# Reshaping a nanobody against Clostridium ThyX

The target is ThyX, a thymidylate synthase from Clostridium, and the binder is a 125-residue nanobody. All structures here are models, and every effect on binding is a computed estimate that no experiment has tested.

Target sequence: MEIRVTALTENKQVMNRCRVTVWKDSLEKEPSIQFMEDIYKAEHSPIRDKWFSIEIRNVKSWVATHFVRHSIGYTPYVSTQRNDRIDYEGSRDDRKQGELVNMDITLNAQAFINVSKRRLCGQAHVEAQKLWNLVLAELRKIDEPLFNNCVPECIYRGFCPEKYPCNDGKGRCNTKAYKDWRKRYIGNRPQIIIE

Starting nanobody: QVQLQESGGGLVQPGGSLRLSCAASGFTISTYTMGWFRQAPGKEREFVAASDQELDYTNYADSVKGRFTISTDNAKNTVYLQMNSLNSGDTAVYYCAADRGWFRYGYYNGGLDYWGQGTQVTVSS

A model of the two together, with the target as the first chain:
Amino acid sequence: MEIRVTALTENKQVMNRCRVTVWKDSLEKEPSIQFMEDIYKAEHSPIRDKWFSIEIRNVKSWVATHFVRHSIGYTPYVSTQRNDRIDYEGSRDDRKQGELVNMDITLNAQAFINVSKRRLCGQAHVEAQKLWNLVLAELRKIDEPLFNNCVPECIYRGFCPEKYPCNDGKGRCNTKAYKDWRKRYIGNRPQIIIE
Amino acid sequence: QVQLQESGGGLVQPGGSLRLSCAASGFTISTYTMGWFRQAPGKEREFVAASDQELDYTNYADSVKGRFTISTDNAKNTVYLQMNSLNSGDTAVYYCAADRGWFRYGYYNGGLDYWGQGTQVTVSS
């Protein structure tokens, strides 16, 4: 299985969309890393203009099925399994040559954030958590500011919203690692969103 | 009772080879992401290699690609790290780790479910 993530639009374009909303002319320079971090953290509407391509090759079809639903800013494309036992019942571990698929996803930065809230949750299907984490590792190589803002719901909210928390009811959010992650996620940002 | 026990560390000459072993008990390695991390003195713990059998996936840090190979033996519930062409930059304590659903490449080693105690690898000179 191979994963590739590429940016389809530039940070400069996103910055210039922000500038339009405040009656400023476009600039020809690149925005700072901190500017990109700030707008991803705030989820400013112009981040919807930052588009990416995810290319996944030779993934098990039962893993891919978690990611095939279209949503706003998220368009998946999956290869069809043909001439195969695609209706085989009962076992996800049955590895036949025709059970591998290819998947492409076109999505924006807002969709990256939204999918991460759901798929990084410890109550999500384990294979979905695993695959999305691998996608995010590739994203980090090209857009670390966005990567830093792709967090599970409990990190995003500061508490677990689930009736039955993950980790055998204990919640990953109560671990030292997640508390440290939450601190890094908050960082030097204002606690108050209303300014 | 979950345990990960590393073995196979030691002193080796530059250009030499070692194979590290990690015997797991209390869980089945085939359903976990299994990985190796290392920590040199005065440095932060860094990712080395990972394997996930459910995803049929392996990954390596750039610094070890082509020299190190991760492998598994499900019958022994053991994961291995074959280390070839060792150099002084490979001197570290090597940790085995396991995680069921969260595994961030390269920096988030504190969020993994289980850790071994570590085994020392020293490349002389």
């Amino acid at each position: 299985m191979e994963i590739r993530v590429t940016a389809l639009t530039e940070n400069k374009q996103v910055m210039n969309r922000c500038r339009v909303t405040v009656w400023k002319d476009s600039l020809e320079k690149e925005p700072s890393i901190q500017f990109m971090e700030d707008i991803y953290k705030a989820e400013h509407s112009p981040i919807r203009d930052k588009w990416f391509s995810i290319e996944i090759r030779n993934v098990k079809s039962w893993v891919a099925t978690h990611f095939v639903r279209h949503s706003i800013g998220y368009t998946p494309y999956v290869s069809t399994q043909r001439n195969d036992r695609i209706d085989y019942e009962g076992s996800r571990d049955d590895r036949k040559q025709g059970e591998l698929v290819n998947m492409d996803i076109t999505l924006n930065a807002q969709a990256f954030i939204n999918v991460s809230k759901r798929r990084l949750c410890g109550q999500a299907h384990v294979e979905a958590q695993k695959l999305w984490n691998l996608v995010l590792a590739e994203l980090r190589k090209i857009d670390e500011p966005l990567f830093n803002n792709c967090v599970p719901e409990c990190i995003y909210r500061g508490f677990c919203p689930e009736k039955y928390p993950c980790n055998d009811g204990k919640g990953r959010c109560n671990t030292k690692a997640y508390k440290d992650w939450r601190k890094r996620y908050i960082g030097n940002r204002p606690q108050i969103i209303i300014e | 009772q979950v345990q990960l026990q590393e073995s196979g560390g030691g002193l080796v000459q530059p250009g030499g080879s070692l194979r590290l072993s990690c015997a797991a008990s209390g869980f089945t390695i085939s359903t976990y992401t299994m990985g190796w991390f290392r920590q040199a003195p005065g440095k932060e713990r860094e990712f080395v290699a990972a394997s996930d059998q459910e995803l049929d996936y392996t990954n390596y840090a750039d610094s070890v690609k082509g020299r190190f190979t991760i492998s598994t033996d499900n019958a022994k519930n053991t994961v291995y790290l074959q280390m070839n062409s060792l150099n002084s930059g490979d001197t570290a304590v090597y940790y085995c780790a396991a995680d069921r659903g969260w595994f961030r490449y390269g920096y988030y080693n504190g969020g993994l479910d289980y850790w071994g105690q570590g085994t020392q690898v020293t490349v002389s000179s």

Residues are numbered sequentially along each chain, without an antibody numbering scheme.

The starting design sits across a target helix that includes Val126, Lys130, Asn133 and Leu134. From CDR1, the backbone of Thr31 hydrogen-bonds to Lys130. In CDR2, Asp52 and Glu54 form salt bridges with that lysine, while Leu55 and Tyr57 lie against a nonpolar patch around the target's Met1. CDR3 lays Arg100 on Val126 and reaches the target's Trp181 with Trp102 and Arg104.

Each candidate adds substitutions to the running best, initially this design, and is compared with it.

## L55F and Y107A

How do L55F and Y107A change binding? They are predicted to erode it severely.

The binder's Leu55 nestles against the target's Met1, Val63 and Lys130, while its Tyr107 only grazes Arg140. With both replaced, the model cannot place the nanobody reliably. A rigid phenyl ring may fit poorly where leucine sat, but the loss of Tyr107 could also contribute.

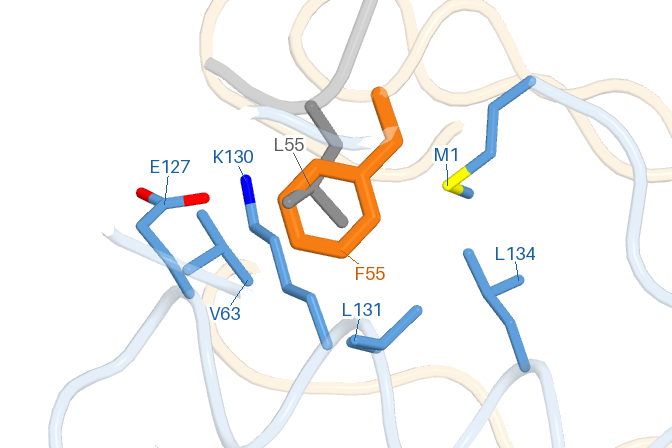
L55F near target Met1, Val63 and Lys130, with the old side chain in gray, the new one in orange and target residues in blue. Throughout, dashed lines are the polar contacts of just the one model drawn; the text counts only contacts that most of the models share.

## E54S and G101Y

Which binds more strongly, the E54S/G101Y candidate or the running best? The running best, by prediction.

Ser54 trades glutamate's salt bridge for hydrogen bonds to the target's Glu127 and Lys130. Tyr101 keeps glycine's backbone bond to Asn133 and adds contacts with Val126, Gln129 and Arg172. However, the binder's Thr31 loses its bond to Lys130, and Leu55 leaves Val63. The new contacts may come at the expense of the overall fit.

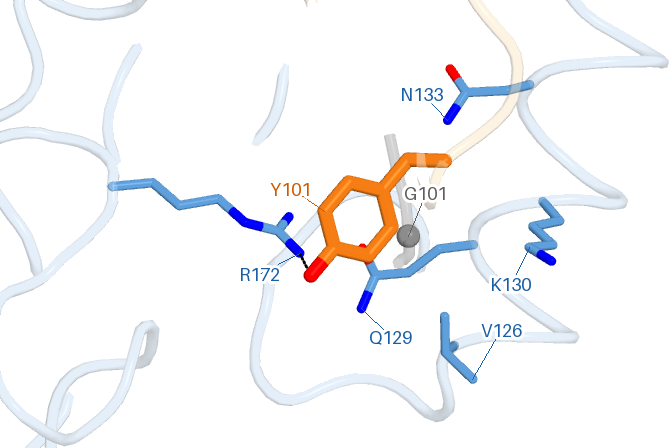
G101Y beside target Val126, Gln129, Asn133 and Arg172.

## T31N and D52R

Is binding preserved with T31N and D52R? No, predicted binding falls sharply.

The binder's Thr31 and Asp52 both hold the target's Lys130, and the candidate finds no dependable position. Arginine would put a positive charge where aspartate paired with the lysine. That is a plausible cause, though T31N is not ruled out.

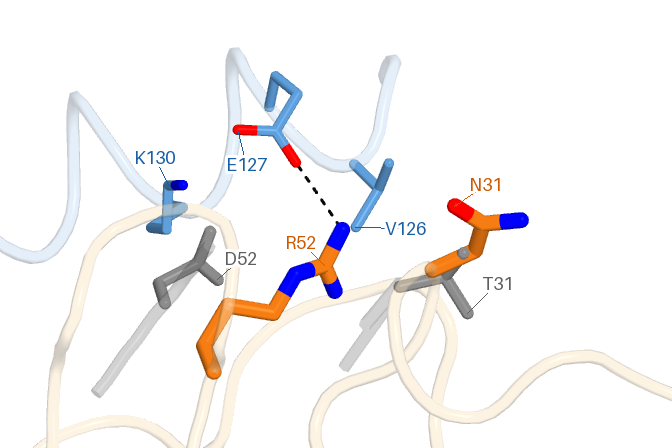
T31N and D52R with target Val126, Glu127 and Lys130.

## T33S and L55F

How does the T33S/L55F candidate compare with the running best? It is expected to bind far more weakly.

The binder's Thr33 only brushes the target's Lys130, whereas Leu55 is well engaged with Met1, Val63 and Lys130. Again no trustworthy binding arrangement emerges. Two setbacks sharing Phe55 cast suspicion on it, although neither isolates it.

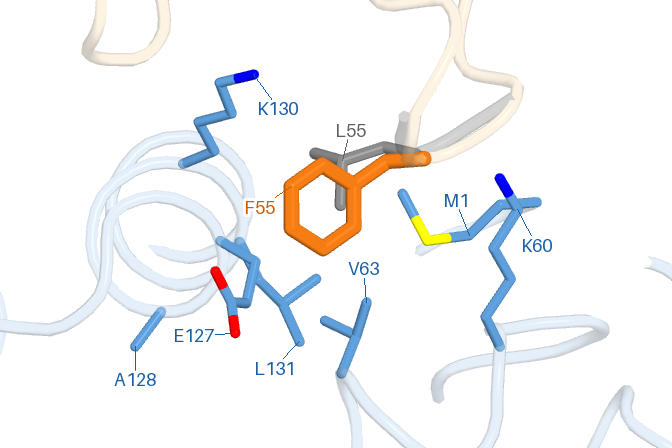
L55F, with the candidate overlaid on the earlier design's pose, near target Met1, Val63 and Lys130.

## R100L and G110D

What do R100L and G110D do to binding? They erode it heavily in the prediction.

The binder's Arg100 rests on the target's Val126, and Gly110 has no lasting target contact. Leucine might seem a natural partner for valine, yet the candidate's placement becomes uncertain. Either substitution could be responsible.

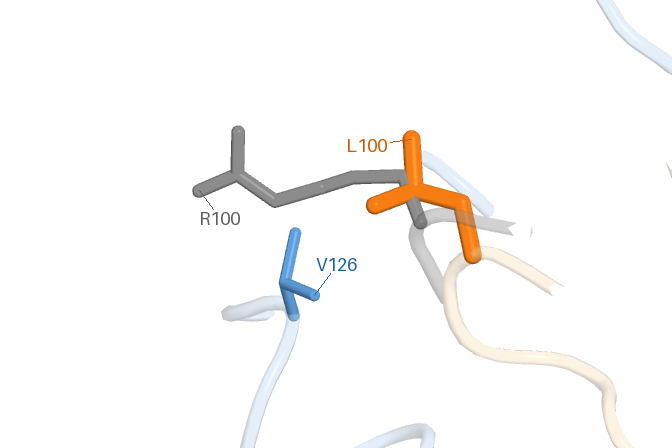
R100L next to target Val126.

## G101Y and W102G

Does the G101Y/W102G candidate or the running best bind more strongly? The candidate appears stronger in the model.

The binder's Trp102 lay against the target's Leu120, Asn133 and Trp181, while Gly102 only skims Lys130 and Asn133. The pose shifts. Tyr101 meets Val126, Gln129 and Arg172, keeps the backbone bond to Asn133, and gains a backbone-to-backbone hydrogen bond with Lys130.

Removing the bulky indole may let CDR3 settle against the helix, though the two substitutions cannot be credited separately. Both carry forward into the new running best.

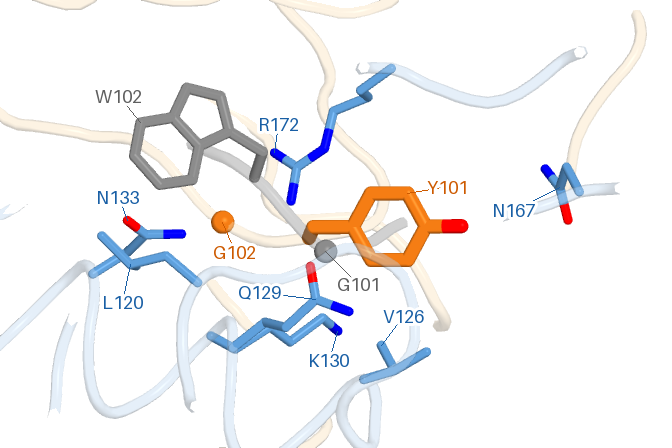
G101Y and W102G among target Leu120, Val126, Lys130, Asn133 and Arg172.

## Y57W

Does binding survive Y57W? Yes, it is predicted to be essentially preserved.

The binder's Trp57 covers the target's Met1 and Leu134, just as tyrosine does. This nonpolar patch seems to accept either aromatic side chain. With no clear gain, Tyr57 stays.

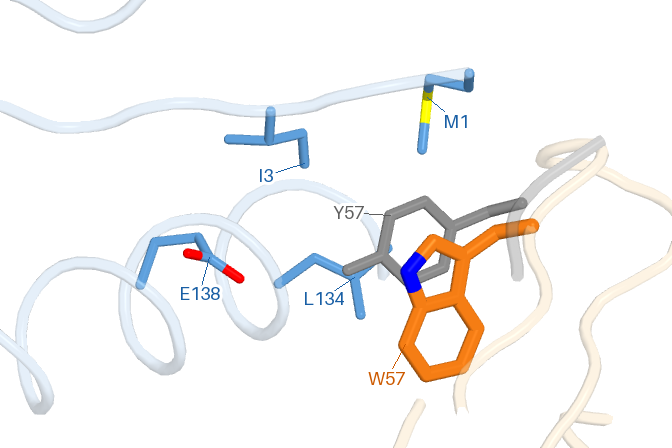
Y57W beside target Met1, Ile3, Leu134 and Glu138.

## Y57V

How does the Y57V candidate bind relative to the running best? Much more weakly, according to the model.

Val57 still touches the target's Met1 and Leu134, so the contact partners alone do not explain the drop. Since tyrosine and tryptophan perform alike, the patch probably needs a broad surface that a short, branched side chain cannot supply.

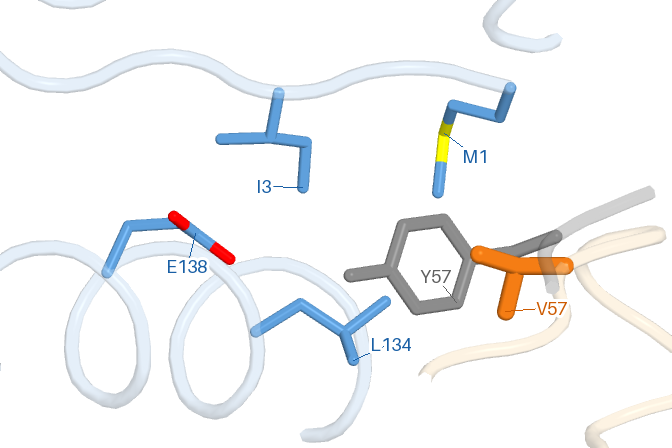
Y57V with target Met1, Ile3, Leu134 and Glu138.

## R100L

How does R100L alone change binding? It is computed to weaken it drastically.

The binder's Arg100 lies on the target's Val126, close to the like charge of Lys130. Leucine would remove that repulsion, yet the model no longer settles on a convincing complex. This time the substitution is isolated. Arginine's reach or polar tip may matter, but its contacts do not say which.

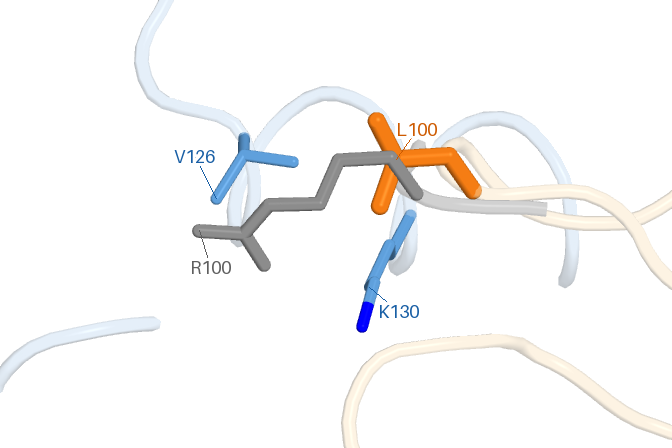
R100L near target Val126 and Lys130.

## Y101G and G110Q

Which is the stronger binder, the Y101G/G110Q candidate or the running best? The prediction favors the candidate.

Restoring Gly101 gives up the ring's contacts with the target's Val126, Gln129 and Arg172 but keeps the backbone bonds to Lys130 and Asn133. Gly110 lightly touched Ala177, Tyr178 and Trp181, and Gln110 is similarly peripheral, near Asn133 and Ala177. Elsewhere, the binder's Tyr105 gains contact with Leu134, and its Tyr107 with Arg184.

The benefit may come from a better-seated CDR3, with each substitution's share unknown. Both are kept, leaving the running best with W102G and G110Q relative to the start.

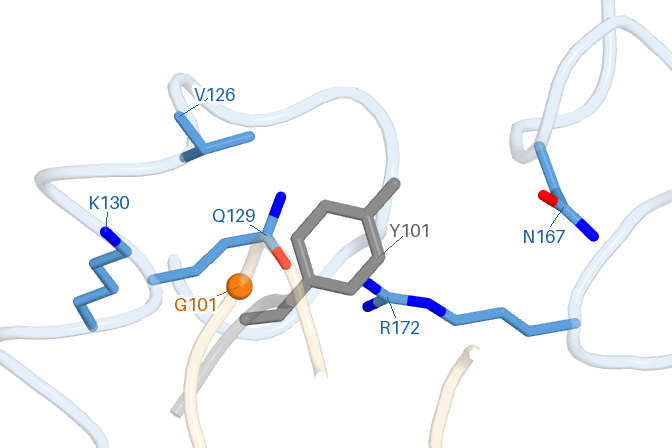
Y101G beside target Val126, Gln129, Lys130 and Arg172.

## T31D and D52Q

Is binding retained with T31D and D52Q? No, it is expected to be greatly reduced.

The binder's Thr31 and Asp52 both engage the target's Lys130, and without them the model yields no reliable docking. Neutral glutamine cannot reproduce the salt bridge, and an acid at position 31 apparently does not compensate. As before, the two positions change together, so blame is uncertain.

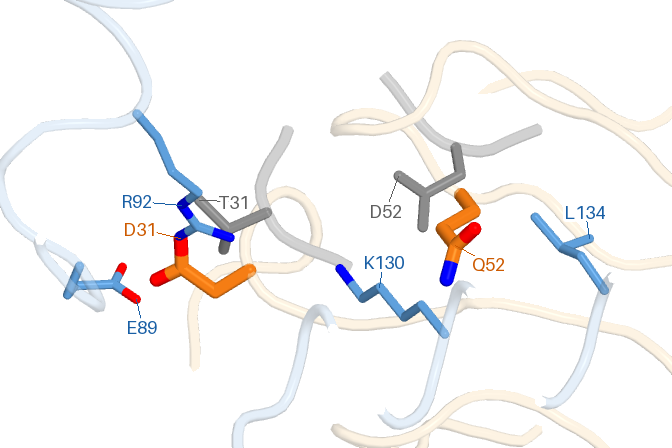
T31D and D52Q with target Glu89, Arg92, Lys130 and Leu134.

## E54T

How does the E54T candidate compare with the running best? It is modelled to bind more tightly.

Thr54 keeps the backbone bond to the target's Lys60, replaces the salt bridge to Lys130 with a hydrogen bond, and now presses against Trp62. Elsewhere, the binder's Asp113 gains a salt bridge with Arg172, while its Asp56 loses a backbone bond with Met1.

Threonine offers both a hydroxyl and a methyl group, which likely suits a spot bordered by a lysine and an aromatic ring. E54T joins the running best.

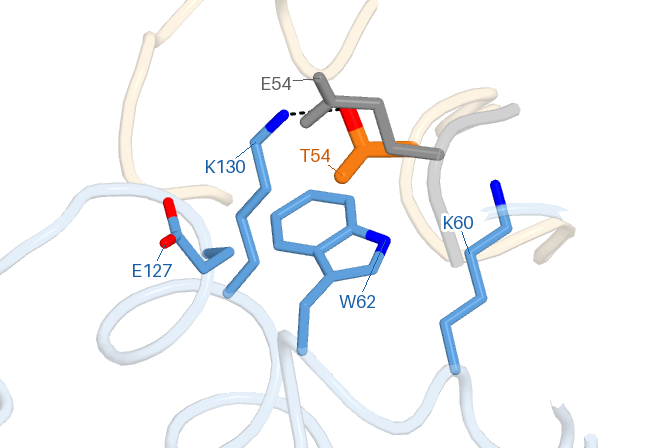
E54T among target Lys60, Trp62, Glu127 and Lys130.

## G101Y

What does G101Y alone do to binding? It erodes predicted binding substantially.

Tyr101 keeps both backbone bonds and again reaches the target's Val126, Gln129 and Arg172. Hydrogen bonds appear elsewhere, including one from the binder's Asn59 to Glu138. But Thr54 loses the target's Trp62, Leu55 loses Val63, and Tyr105 loses Leu134.

The ring seems to win local contacts while disturbing nonpolar packing farther away. This suggests that the earlier G101Y/W102G gain owed more to W102G, though the background differs.

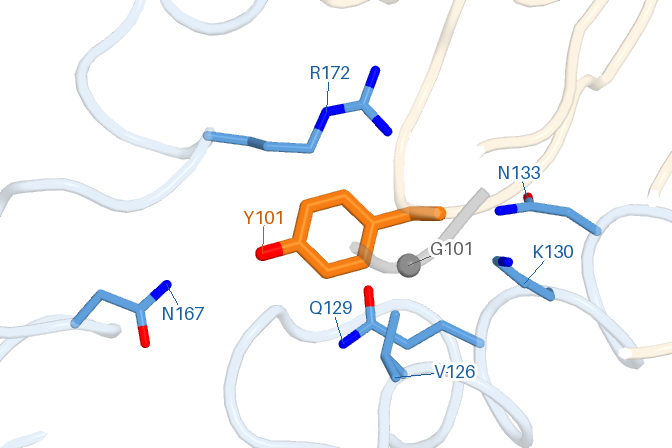
G101Y near target Val126, Gln129, Asn133 and Arg172.

## L55Y and G101Y

Which binds more strongly, the L55Y/G101Y candidate or the running best? The running best, by a wide predicted margin.

Tyr55 adds hydrogen bonds to the backbones of the target's Met1 and Glu127 but gives up leucine's contact with Val63. Tyr101 regains its usual partners and loses the backbone bond with Lys130. The binder's Asp52 no longer lies snugly against Lys130, and Thr54 lets go of Lys60 and Trp62. Since G101Y is already costly alone, we can say only that L55Y does not rescue it.

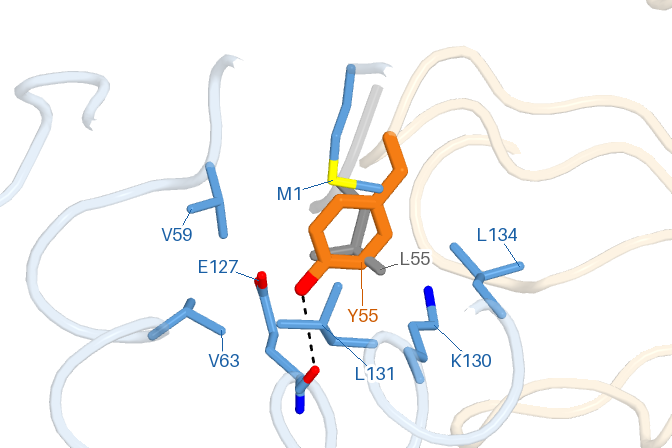
L55Y with target Met1, Val63, Glu127 and Lys130.

## R100E and G101Y

Is binding preserved with R100E and G101Y? No, the model has it far weaker.

Glutamate could in principle pair with the target's Lys130, but Glu100 makes only glancing contact with it and with Val126, where arginine rested. Tyr101 returns to Val126, Gln129 and Arg172 without the Lys130 backbone bond. Despite some gains elsewhere, the binder's Thr54 leaves Trp62, Tyr105 leaves Leu134, and Asp113 loses its salt bridge with Arg172. G101Y again obscures its partner's effect.

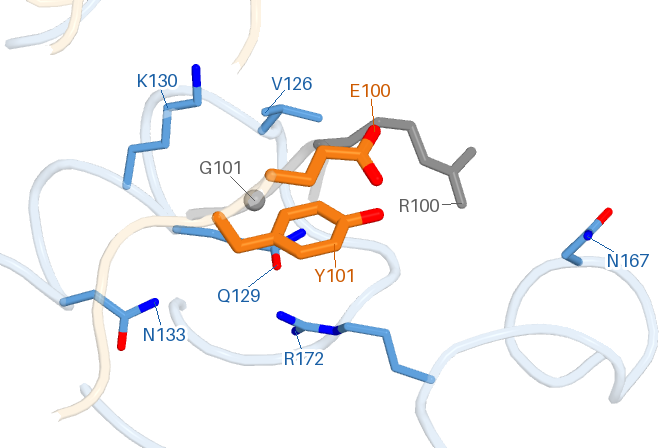
R100E and G101Y beside target Val126, Gln129, Lys130 and Arg172.

## The resulting design

The best design overall carries E54T, W102G and G110Q. It is predicted to bind far better than the start, with a confidently modelled interface.

Final nanobody: QVQLQESGGGLVQPGGSLRLSCAASGFTISTYTMGWFRQAPGKEREFVAASDQTLDYTNYADSVKGRFTISTDNAKNTVYLQMNSLNSGDTAVYYCAADRGGFRYGYYNQGLDYWGQGTQVTVSS

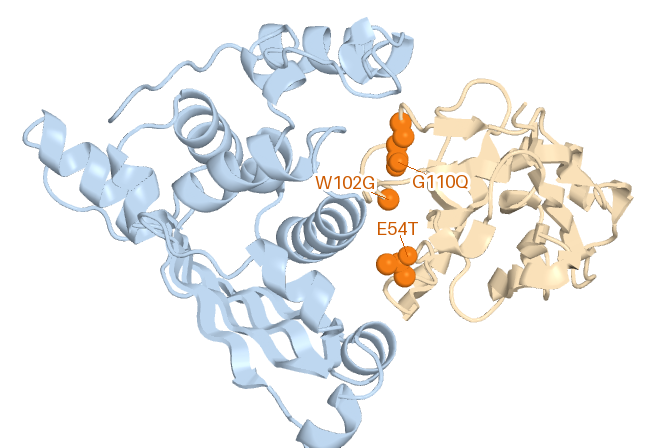
The whole complex, with the target in pale blue, the binder in pale orange, and the side chains changed by E54T, W102G and G110Q as orange spheres.

## What this target wants

The predictions favor a binder organized around the target's Lys130. That means an acid at binder position 52, a small hydroxyl-bearing threonine at 54 that also meets Trp62, and backbone hydrogen bonds from Thr31 and Gly101. The patch around the target's Met1, Val63 and Leu134 suits leucine at 55 and a large aromatic at 57.

In CDR3, the models favor arginine at 100 against Val126 and glycines at 101 and 102, with Gln110 present but never tested alone. The binder's Arg104 bonds to the backbones of Phe147 and Cys150, Tyr105 covers Leu134 and Ala137, and Tyr107 meets Trp181. Asp99 and Asp113 pair with the target's Arg172.

The clearest things to avoid are valine at 57, leucine at 100 and, in the final background, tyrosine at 101. Aromatics at 55 and loss of the acid at 52 also look unfavorable, though that evidence comes only from paired substitutions.